# Designing a minibinder against a Moritella toxin resistance protein

The target is a toxin resistance protein from Moritella.

Target sequence: MDIRLGELSDVPAITDIFNFYIINTNARFEEQIFSYEDRLKWFQQFKPDSKHQIYVAVENALVLGFACSQLYRPASAFEDTVEVTVYLDELAKGKGVGSSLYNRLFTALKTQNVHRALSGIALPNDGSIALHKRFGFREIGIFNEYAKKHGHYISSVWLEKQI

Starting binder sequence: SDEAREALAKMSPEELEKFLFAAIQGFLKTIKRFFRGKKKYKESDDDDDSEKSEKKKEKRVPVLMEAAVELIRLIVVVFELLKNQ

This is the structural model for those sequences.
Amino acid sequence: MDIRLGELSDVPAITDIFNFYIINTNARFEEQIFSYEDRLKWFQQFKPDSKHQIYVAVENALVLGFACSQLYRPASAFEDTVEVTVYLDELAKGKGVGSSLYNRLFTALKTQNVHRALSGIALPNDGSIALHKRFGFREIGIFNEYAKKHGHYISSVWLEKQI
Amino acid sequence: SDEAREALAKMSPEELEKFLFAAIQGFLKTIKRFFRGKKKYKESDDDDDSEKSEKKKEKRVPVLMEAAVELIRLIVVVFELLKNQ
């Protein structure tokens, strides 16, 4: 298993991973799947040696998952804060892929003037919470039923890590 | 549209082929999930009735059609870019 920077040719696999979670879970709040065009536009935010990076895990030419850091909010007050996320192909769970992705991502971010990383996790998701705690995130709090998807309300726990 | 086409136009022929291959593999995976069935998406509790199973199938048909349309559009764009190399 190799961890590397995401490339434009990874966008279909990344999009398919997003869409699996959109269709089958509450981990994403979108009610409609992403197009490849949408995720190509989304991918343009990531640059090597910046605060906003994306890494993919690859095995046997298959993308097993990805992790990325994005701008938290567009105001200049938040320029040193990133929001991080990690998503795995369903068949890649339980293989340490999430830990490998986050290890590479946070190693890369240490030289980029990132002060804080934030992560919001839709509940329930004990696996993601455990992963984030292993990487030094602490729970800040829960937004109760703050998102709606297909007529149902969803809560998230938010976590913070100092970089 | 124009932004997505511009991103694709920056790709080498090799990168475009990898992109298209990955999209085809994603579509095949979507078909495989659609025909393997609904058990992966059910709760272990047996309270679900046949109406819920039918409603889940109804939601998946539009997703499959959207994936097919997306792939066809992508094939056209990639071939146009490779032709004009």

All structures and binding effects here are computed, and only experiments could confirm them.

## Variant 1: A22S, A23N, R33K, E70T

Problem: How do these edits in binder helices 2 and 4 affect the starting design?

Solution: The variant ranks far lower, and the start remains the incumbent. Originally, binder A22 and A23 rest on target P12, with A23 also meeting Y36. Binder R33 contacts target F20 and forms a salt bridge with E90, while binder E70 hydrogen-bonds to the target's Y36 backbone. The variant has no reliable placement. Polar groups may suit the P12 surface poorly, but no single edit can be blamed.

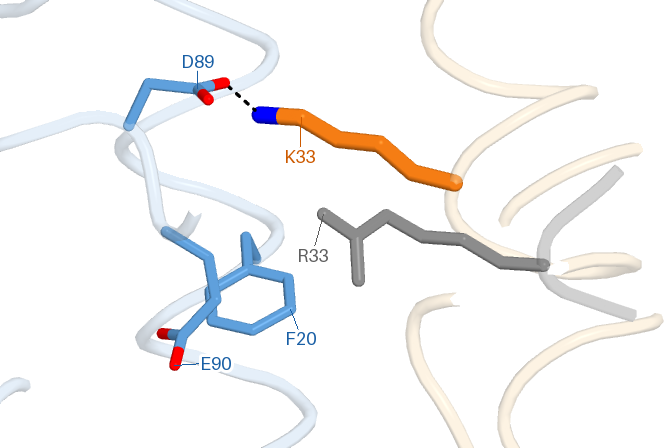
R33K near target F20, D89 and E90, with the old side chain gray, the new one orange and target residues blue. In every panel, a dashed line is a polar contact in that particular model; the discussion ignores those that don't recur across predictions.

## Variant 2: K59Q

Problem: What happens when this helix 4 lysine loses its charge?

Solution: The ranking is essentially unchanged, and the incumbent stays. The binder shifts, but neither side chain keeps a consistent contact with the target, which may explain the indifference.

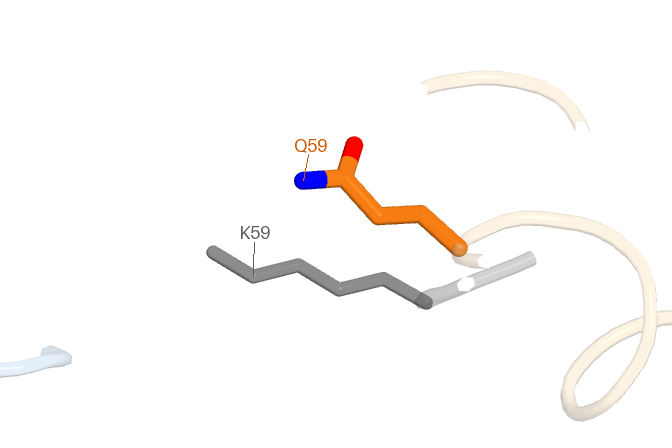
K59Q, with no target residue near enough to draw.

## Variant 3: F19Y, Q25K, G26S, A67T

Problem: What follows from three edits in helix 2 and one in helix 4?

Solution: The variant is superior by the score and becomes the incumbent. Binder F19 lies against target S9, V11, P12 and L40. Y19 trades S9 for target L8 and Y36, and its hydroxyl allows a hydrogen bond to the Y36 backbone. Where binder G26 only grazes the target, S26 sits on P12 and hydrogen-bonds to D16. Binder K25 and T67 make only faint contact.

As the binder shifts, helix 1 gains packing, while R33 loses target F20 and E90, and E70 loses its backbone hydrogen bond. The new hydrogen bonds plausibly help, though the edits share the credit.

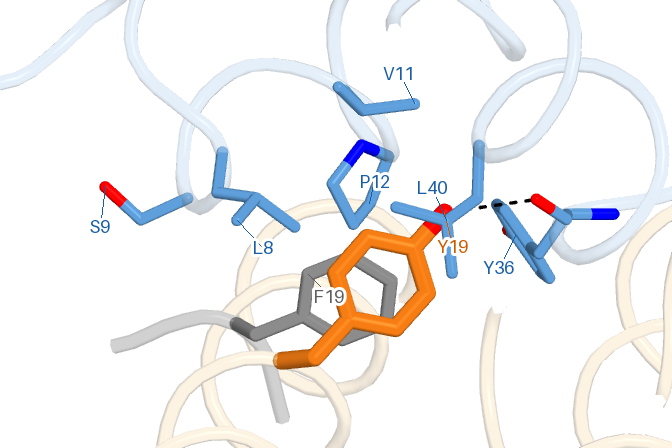
F19Y among target L8, S9, V11, P12, Y36 and L40.

## Variant 4: E3L, Y19R, R33G, L71E

Problem: How does this redistribution of charge fare?

Solution: It is predicted to destabilize the complex severely, so the incumbent stays. No dependable pose emerges. The edits remove salt bridges from binder E3 to target K41 and binder R33 to target D89. They also put charges at position 19, in a largely nonpolar site, and position 71, beside target Y36. Any of these could contribute.

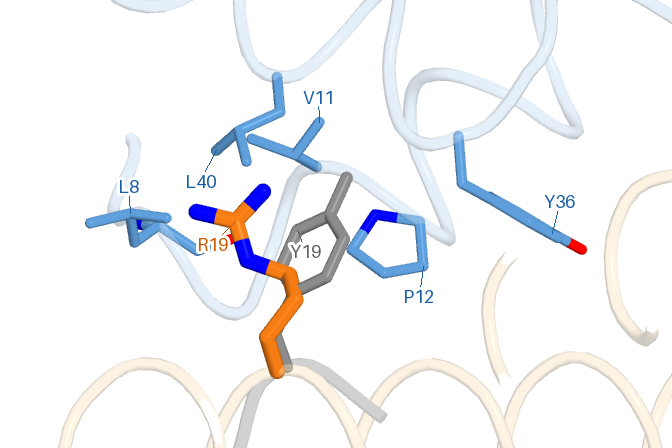
Y19R, overlaid on the incumbent's pose, with target L8, V11, P12, Y36 and L40.

## Variant 5: L8K

Problem: What does lysine do at this helix 1 position?

Solution: L8K is predicted to diminish binding sharply and is dropped. Binder L8 packs against target E37 and L40, whereas the lysine variant finds no convincing pose. Although lysine could pair with E37, nonpolar contact with L40 seems to matter more.

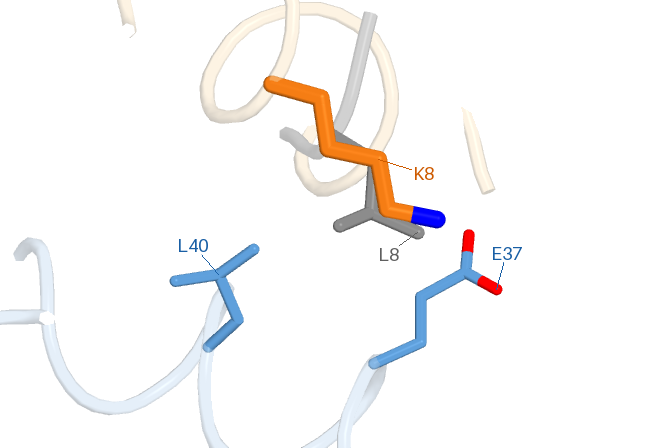
Binder edit L8K beside target E37 and L40.

## Variant 6: A4M, Y19P, K25L, K59M

Problem: How do four nonpolar replacements compare with the incumbent?

Solution: They rank far lower and are discarded. In the incumbent, binder A4 touches target E37, K25 brushes A61, and K59 hydrogen-bonds to the N24 backbone. The variant cannot be placed with confidence. Proline is a plausible suspect, since it removes the Y19 ring and tends to break helices, but it is not tested alone.

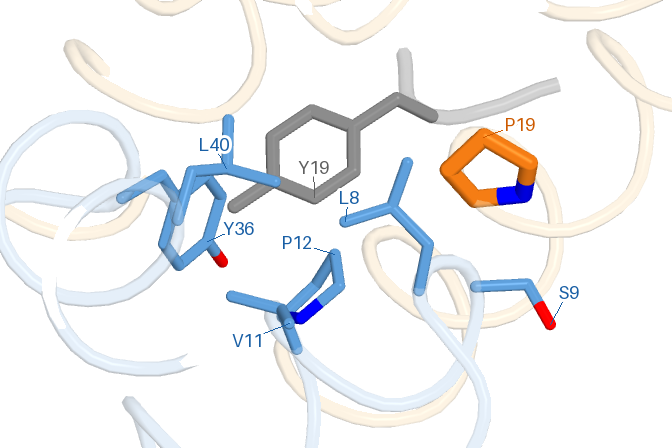
Y19P with target L8, S9, V11, P12, Y36 and L40.

## Variant 7: M11L

Problem: What comes of exchanging methionine for leucine in the loop after helix 1?

Solution: M11L is predicted to boost binding greatly, giving a new incumbent. Binder M11 only skims target L8 and L40, while L11 packs against both. Binder E15 also gains target L8, and binder L74 loses target E37. The branched, less flexible leucine probably fits this nonpolar patch more snugly.

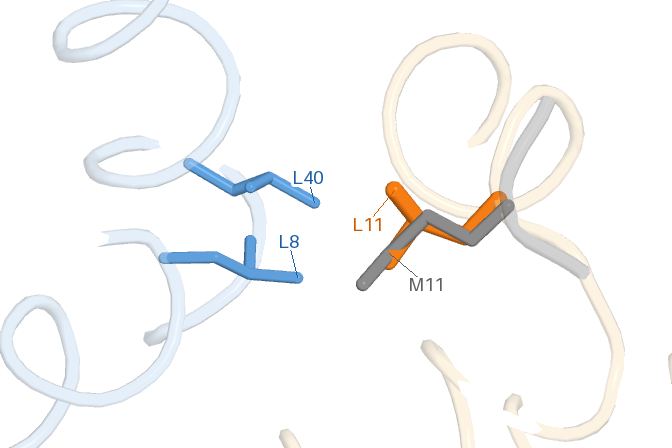
M11L beside target L8 and L40.

## Variant 8: A4K, S26N, E70Y, L74V

Problem: What is the effect of editing helices 1, 2 and 4 together?

Solution: The variant is far inferior by the score, and the incumbent stands. Binder A4 normally meets target E37, S26 hydrogen-bonds to D16, and E70 and L74 lie against Y36. With the edits, no trustworthy pose remains. Larger residues at 4, 26 and 70 may crowd the interface, and valine may fall short of Y36, but these effects cannot be separated.

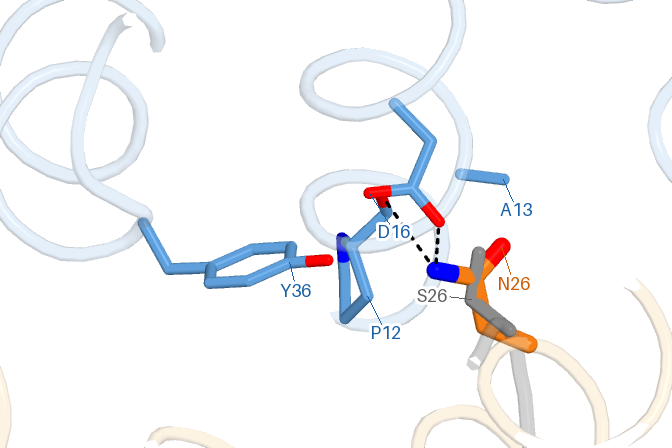
S26N with target P12, A13, D16 and Y36.

## Variant 9: K59Q

Problem: How does this edit fare in the present incumbent?

Solution: It ranks about level and is not kept. Binder K59 now contacts target I23 and N24 and hydrogen-bonds to the N24 backbone. Q59 retains only I23, and binder K29 loses target A61 and L62. These contacts appear dispensable.

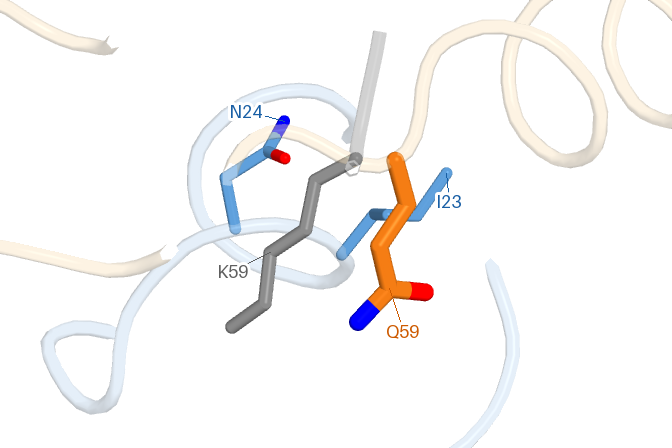
K59Q near target I23 and N24.

## Variant 10: L8A, Y19E, K59R, E66D

Problem: What results from two conservative edits and two more drastic ones?

Solution: The variant is predicted to bind much more weakly and is set aside. Its placement is uncertain. K59R and E66D preserve charge near target N24 and I33, respectively. The likelier trouble is around target L40, where binder L8 is shortened and an acid replaces the Y19 ring, though neither edit is isolated.

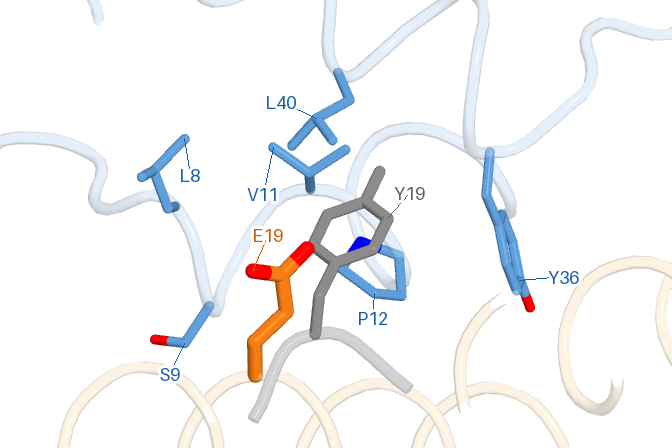
Y19E with target L8, S9, V11, P12, Y36 and L40.

## Variant 11: E66A

Problem: What happens when this helix 4 glutamate is trimmed to alanine?

Solution: Predicted binding holds steady, and the incumbent stays. Both side chains touch target I33, suggesting that the contact does not need the acidic group.

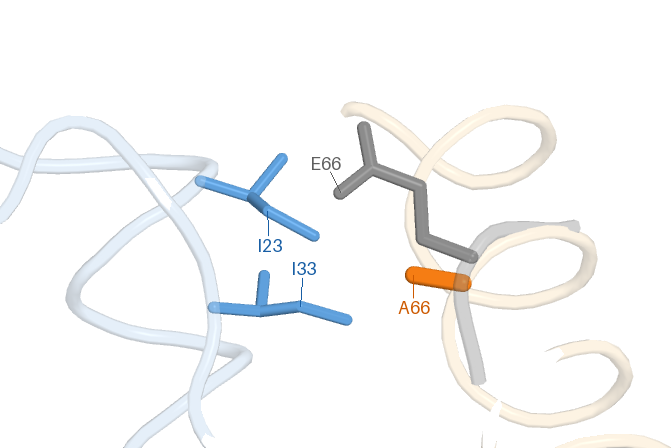
E66A near target I23 and I33.

## Variant 12: E70R

Problem: What does reversing this helix 4 charge do?

Solution: The variant ranks about the same and is not adopted. Binder E70 lies against target I33, S35 and Y36, close to the like-charged E37. R70 removes that potential repulsion but loses Y36. The effects may cancel, or both may be small.

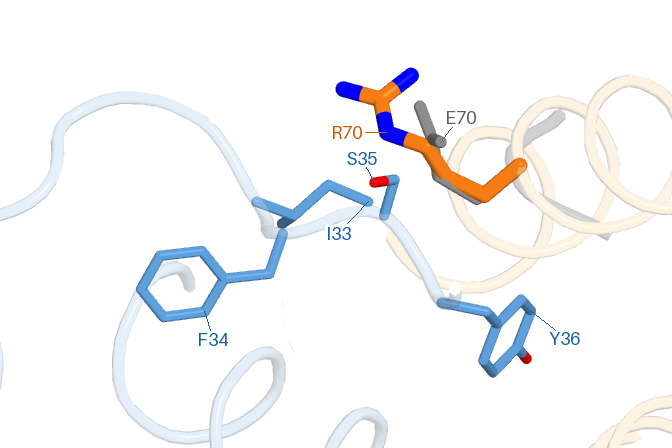
E70R with target I33, F34, S35 and Y36.

## Variant 13: A7S, K40F, E66N, E70Q

Problem: How do three neutral polar residues and a phenylalanine perform?

Solution: They rank lower, leaving the incumbent in place. Binder S7 still meets target L40 and K41, N66 keeps I33, and Q70 keeps I33, S35 and Y36. The binder shifts, its F40 makes a new contact with target L91, and its R60 forms a salt bridge with target E90. These retained and added contacts do not explain the decline.

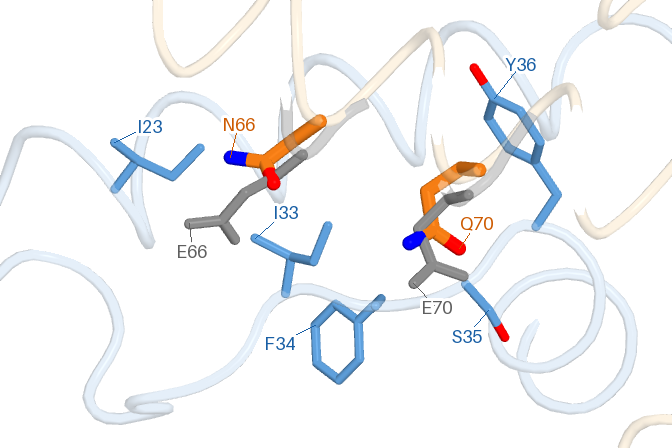
E70Q and E66N with target I23, I33, F34, S35 and Y36.

## Variant 14: L8T, A23F, R36G, E70A

Problem: What happens when one side chain grows and three shrink?

Solution: The variant is predicted to bind more weakly and is not carried forward. Binder T8 loses target E37 and only grazes L40. Binder F23 keeps target P12 and Y36, G36 loses a faint contact with L91, and A70 retains only Y36. In the shifted pose, binder E3 moves from target K41 to S35 and E37, binder L11 loses target L40, and binder Y19 loses target L8. Looser nonpolar packing may be responsible, but it cannot be traced to one edit.

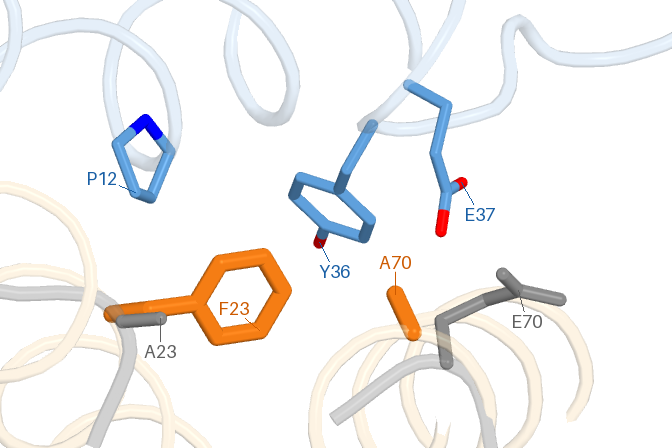
E70A and A23F with target P12, Y36 and E37, the incumbent overlaid on the variant's pose.

## Variant 15: A23K

Problem: What does lysine do in place of this helix 2 alanine?

Solution: A23K is predicted to destabilize the complex greatly, and the incumbent holds. Binder A23 nestles against target P12 and Y36, while the variant has no credible pose. Phenylalanine keeps those contacts in variant 14, so burying a charge is a likelier problem than size alone.

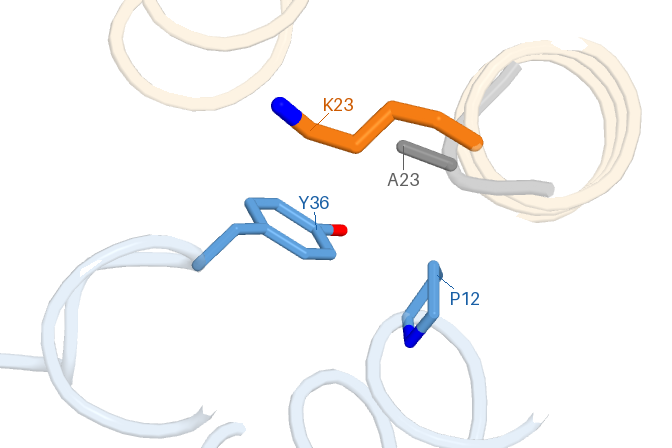
A23K beside target P12 and Y36.

## Variant 16: S26L

Problem: How does leucine compare with serine at this helix 2 position?

Solution: S26L ranks far lower and is dropped. Binder L26 still touches target P12 but cannot hydrogen-bond to D16. The binder shifts, gaining contacts that include a salt bridge from its K18 to target E7. Meanwhile, binder A7, L8 and L11 lose target K41, E37 and L40, respectively. The site apparently favors a small hydrogen-bond donor.

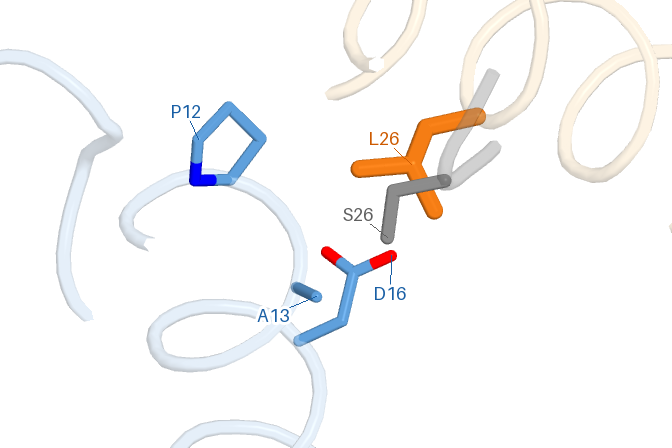
S26L with target P12, A13 and D16.

## Variant 17: V63L

Problem: What does a slightly longer nonpolar side chain do here in helix 4?

Solution: V63L is predicted to bind more tightly and becomes the incumbent. Binder V63 reaches only target I23, while L63 also packs against N19 and F20. The pose adjusts, and binder K29 loses its hydrogen bond to the target's A61 backbone. The broader packing seems to outweigh that loss.

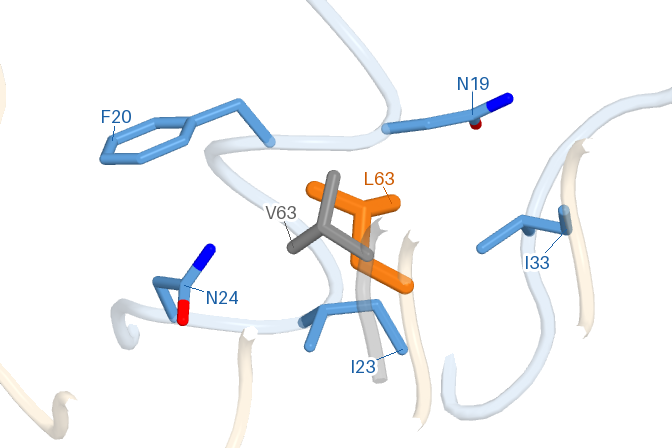
V63L with target N19, F20, I23, N24 and I33.

## Variant 18: K59Q

Problem: How does this edit behave alongside L63?

Solution: The ranking hardly moves, and the incumbent stays. Binder K59 packs against target I23 and N24 and hydrogen-bonds to the I23 backbone, whereas Q59 merely brushes both residues. Again, the lysine's contacts seem to add little.

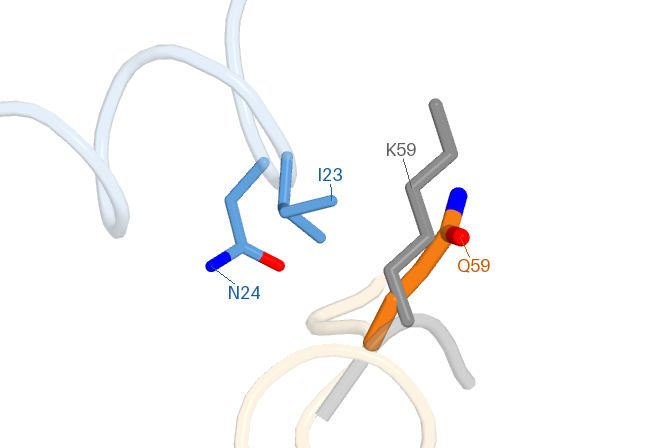
K59Q beside target I23 and N24.

## The resulting design

The best design is variant 17, which carries M11L, F19Y, Q25K, G26S, V63L and A67T. It ranks far higher than the start, and its interface is predicted with confidence.

Final binder sequence: SDEAREALAKLSPEELEKYLFAAIKSFLKTIKRFFRGKKKYKESDDDDDSEKSEKKKEKRVPLLMETAVELIRLIVVVFELLKNQ

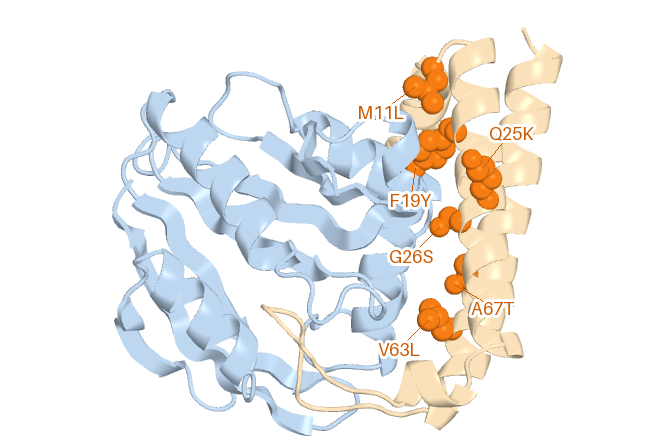
The whole final complex, with the target pale blue, the binder pale orange and side chains that differ from the start as orange spheres.

## What this target wants from a binder

The predictions favor close nonpolar packing on target L8, P12, Y36 and L40. Leucine suits binder positions 8 and 11, and alanine suits 23. Tyrosine at 19 spans this patch and hydrogen-bonds to the target's Y36 backbone, although it is only tested alongside other edits. Serine at binder position 26 supplies a small partner for target D16, and leucine at 63 covers target N19, F20 and I23.

Binder positions 59, 66 and 70 tolerate the single edits tried, without gain. The predictions argue against lysine at 8 or 23 and leucine at 26 and, less directly, against charged residues or proline at 19. New peripheral salt bridges do not appear to compensate for disturbing the nonpolar patch.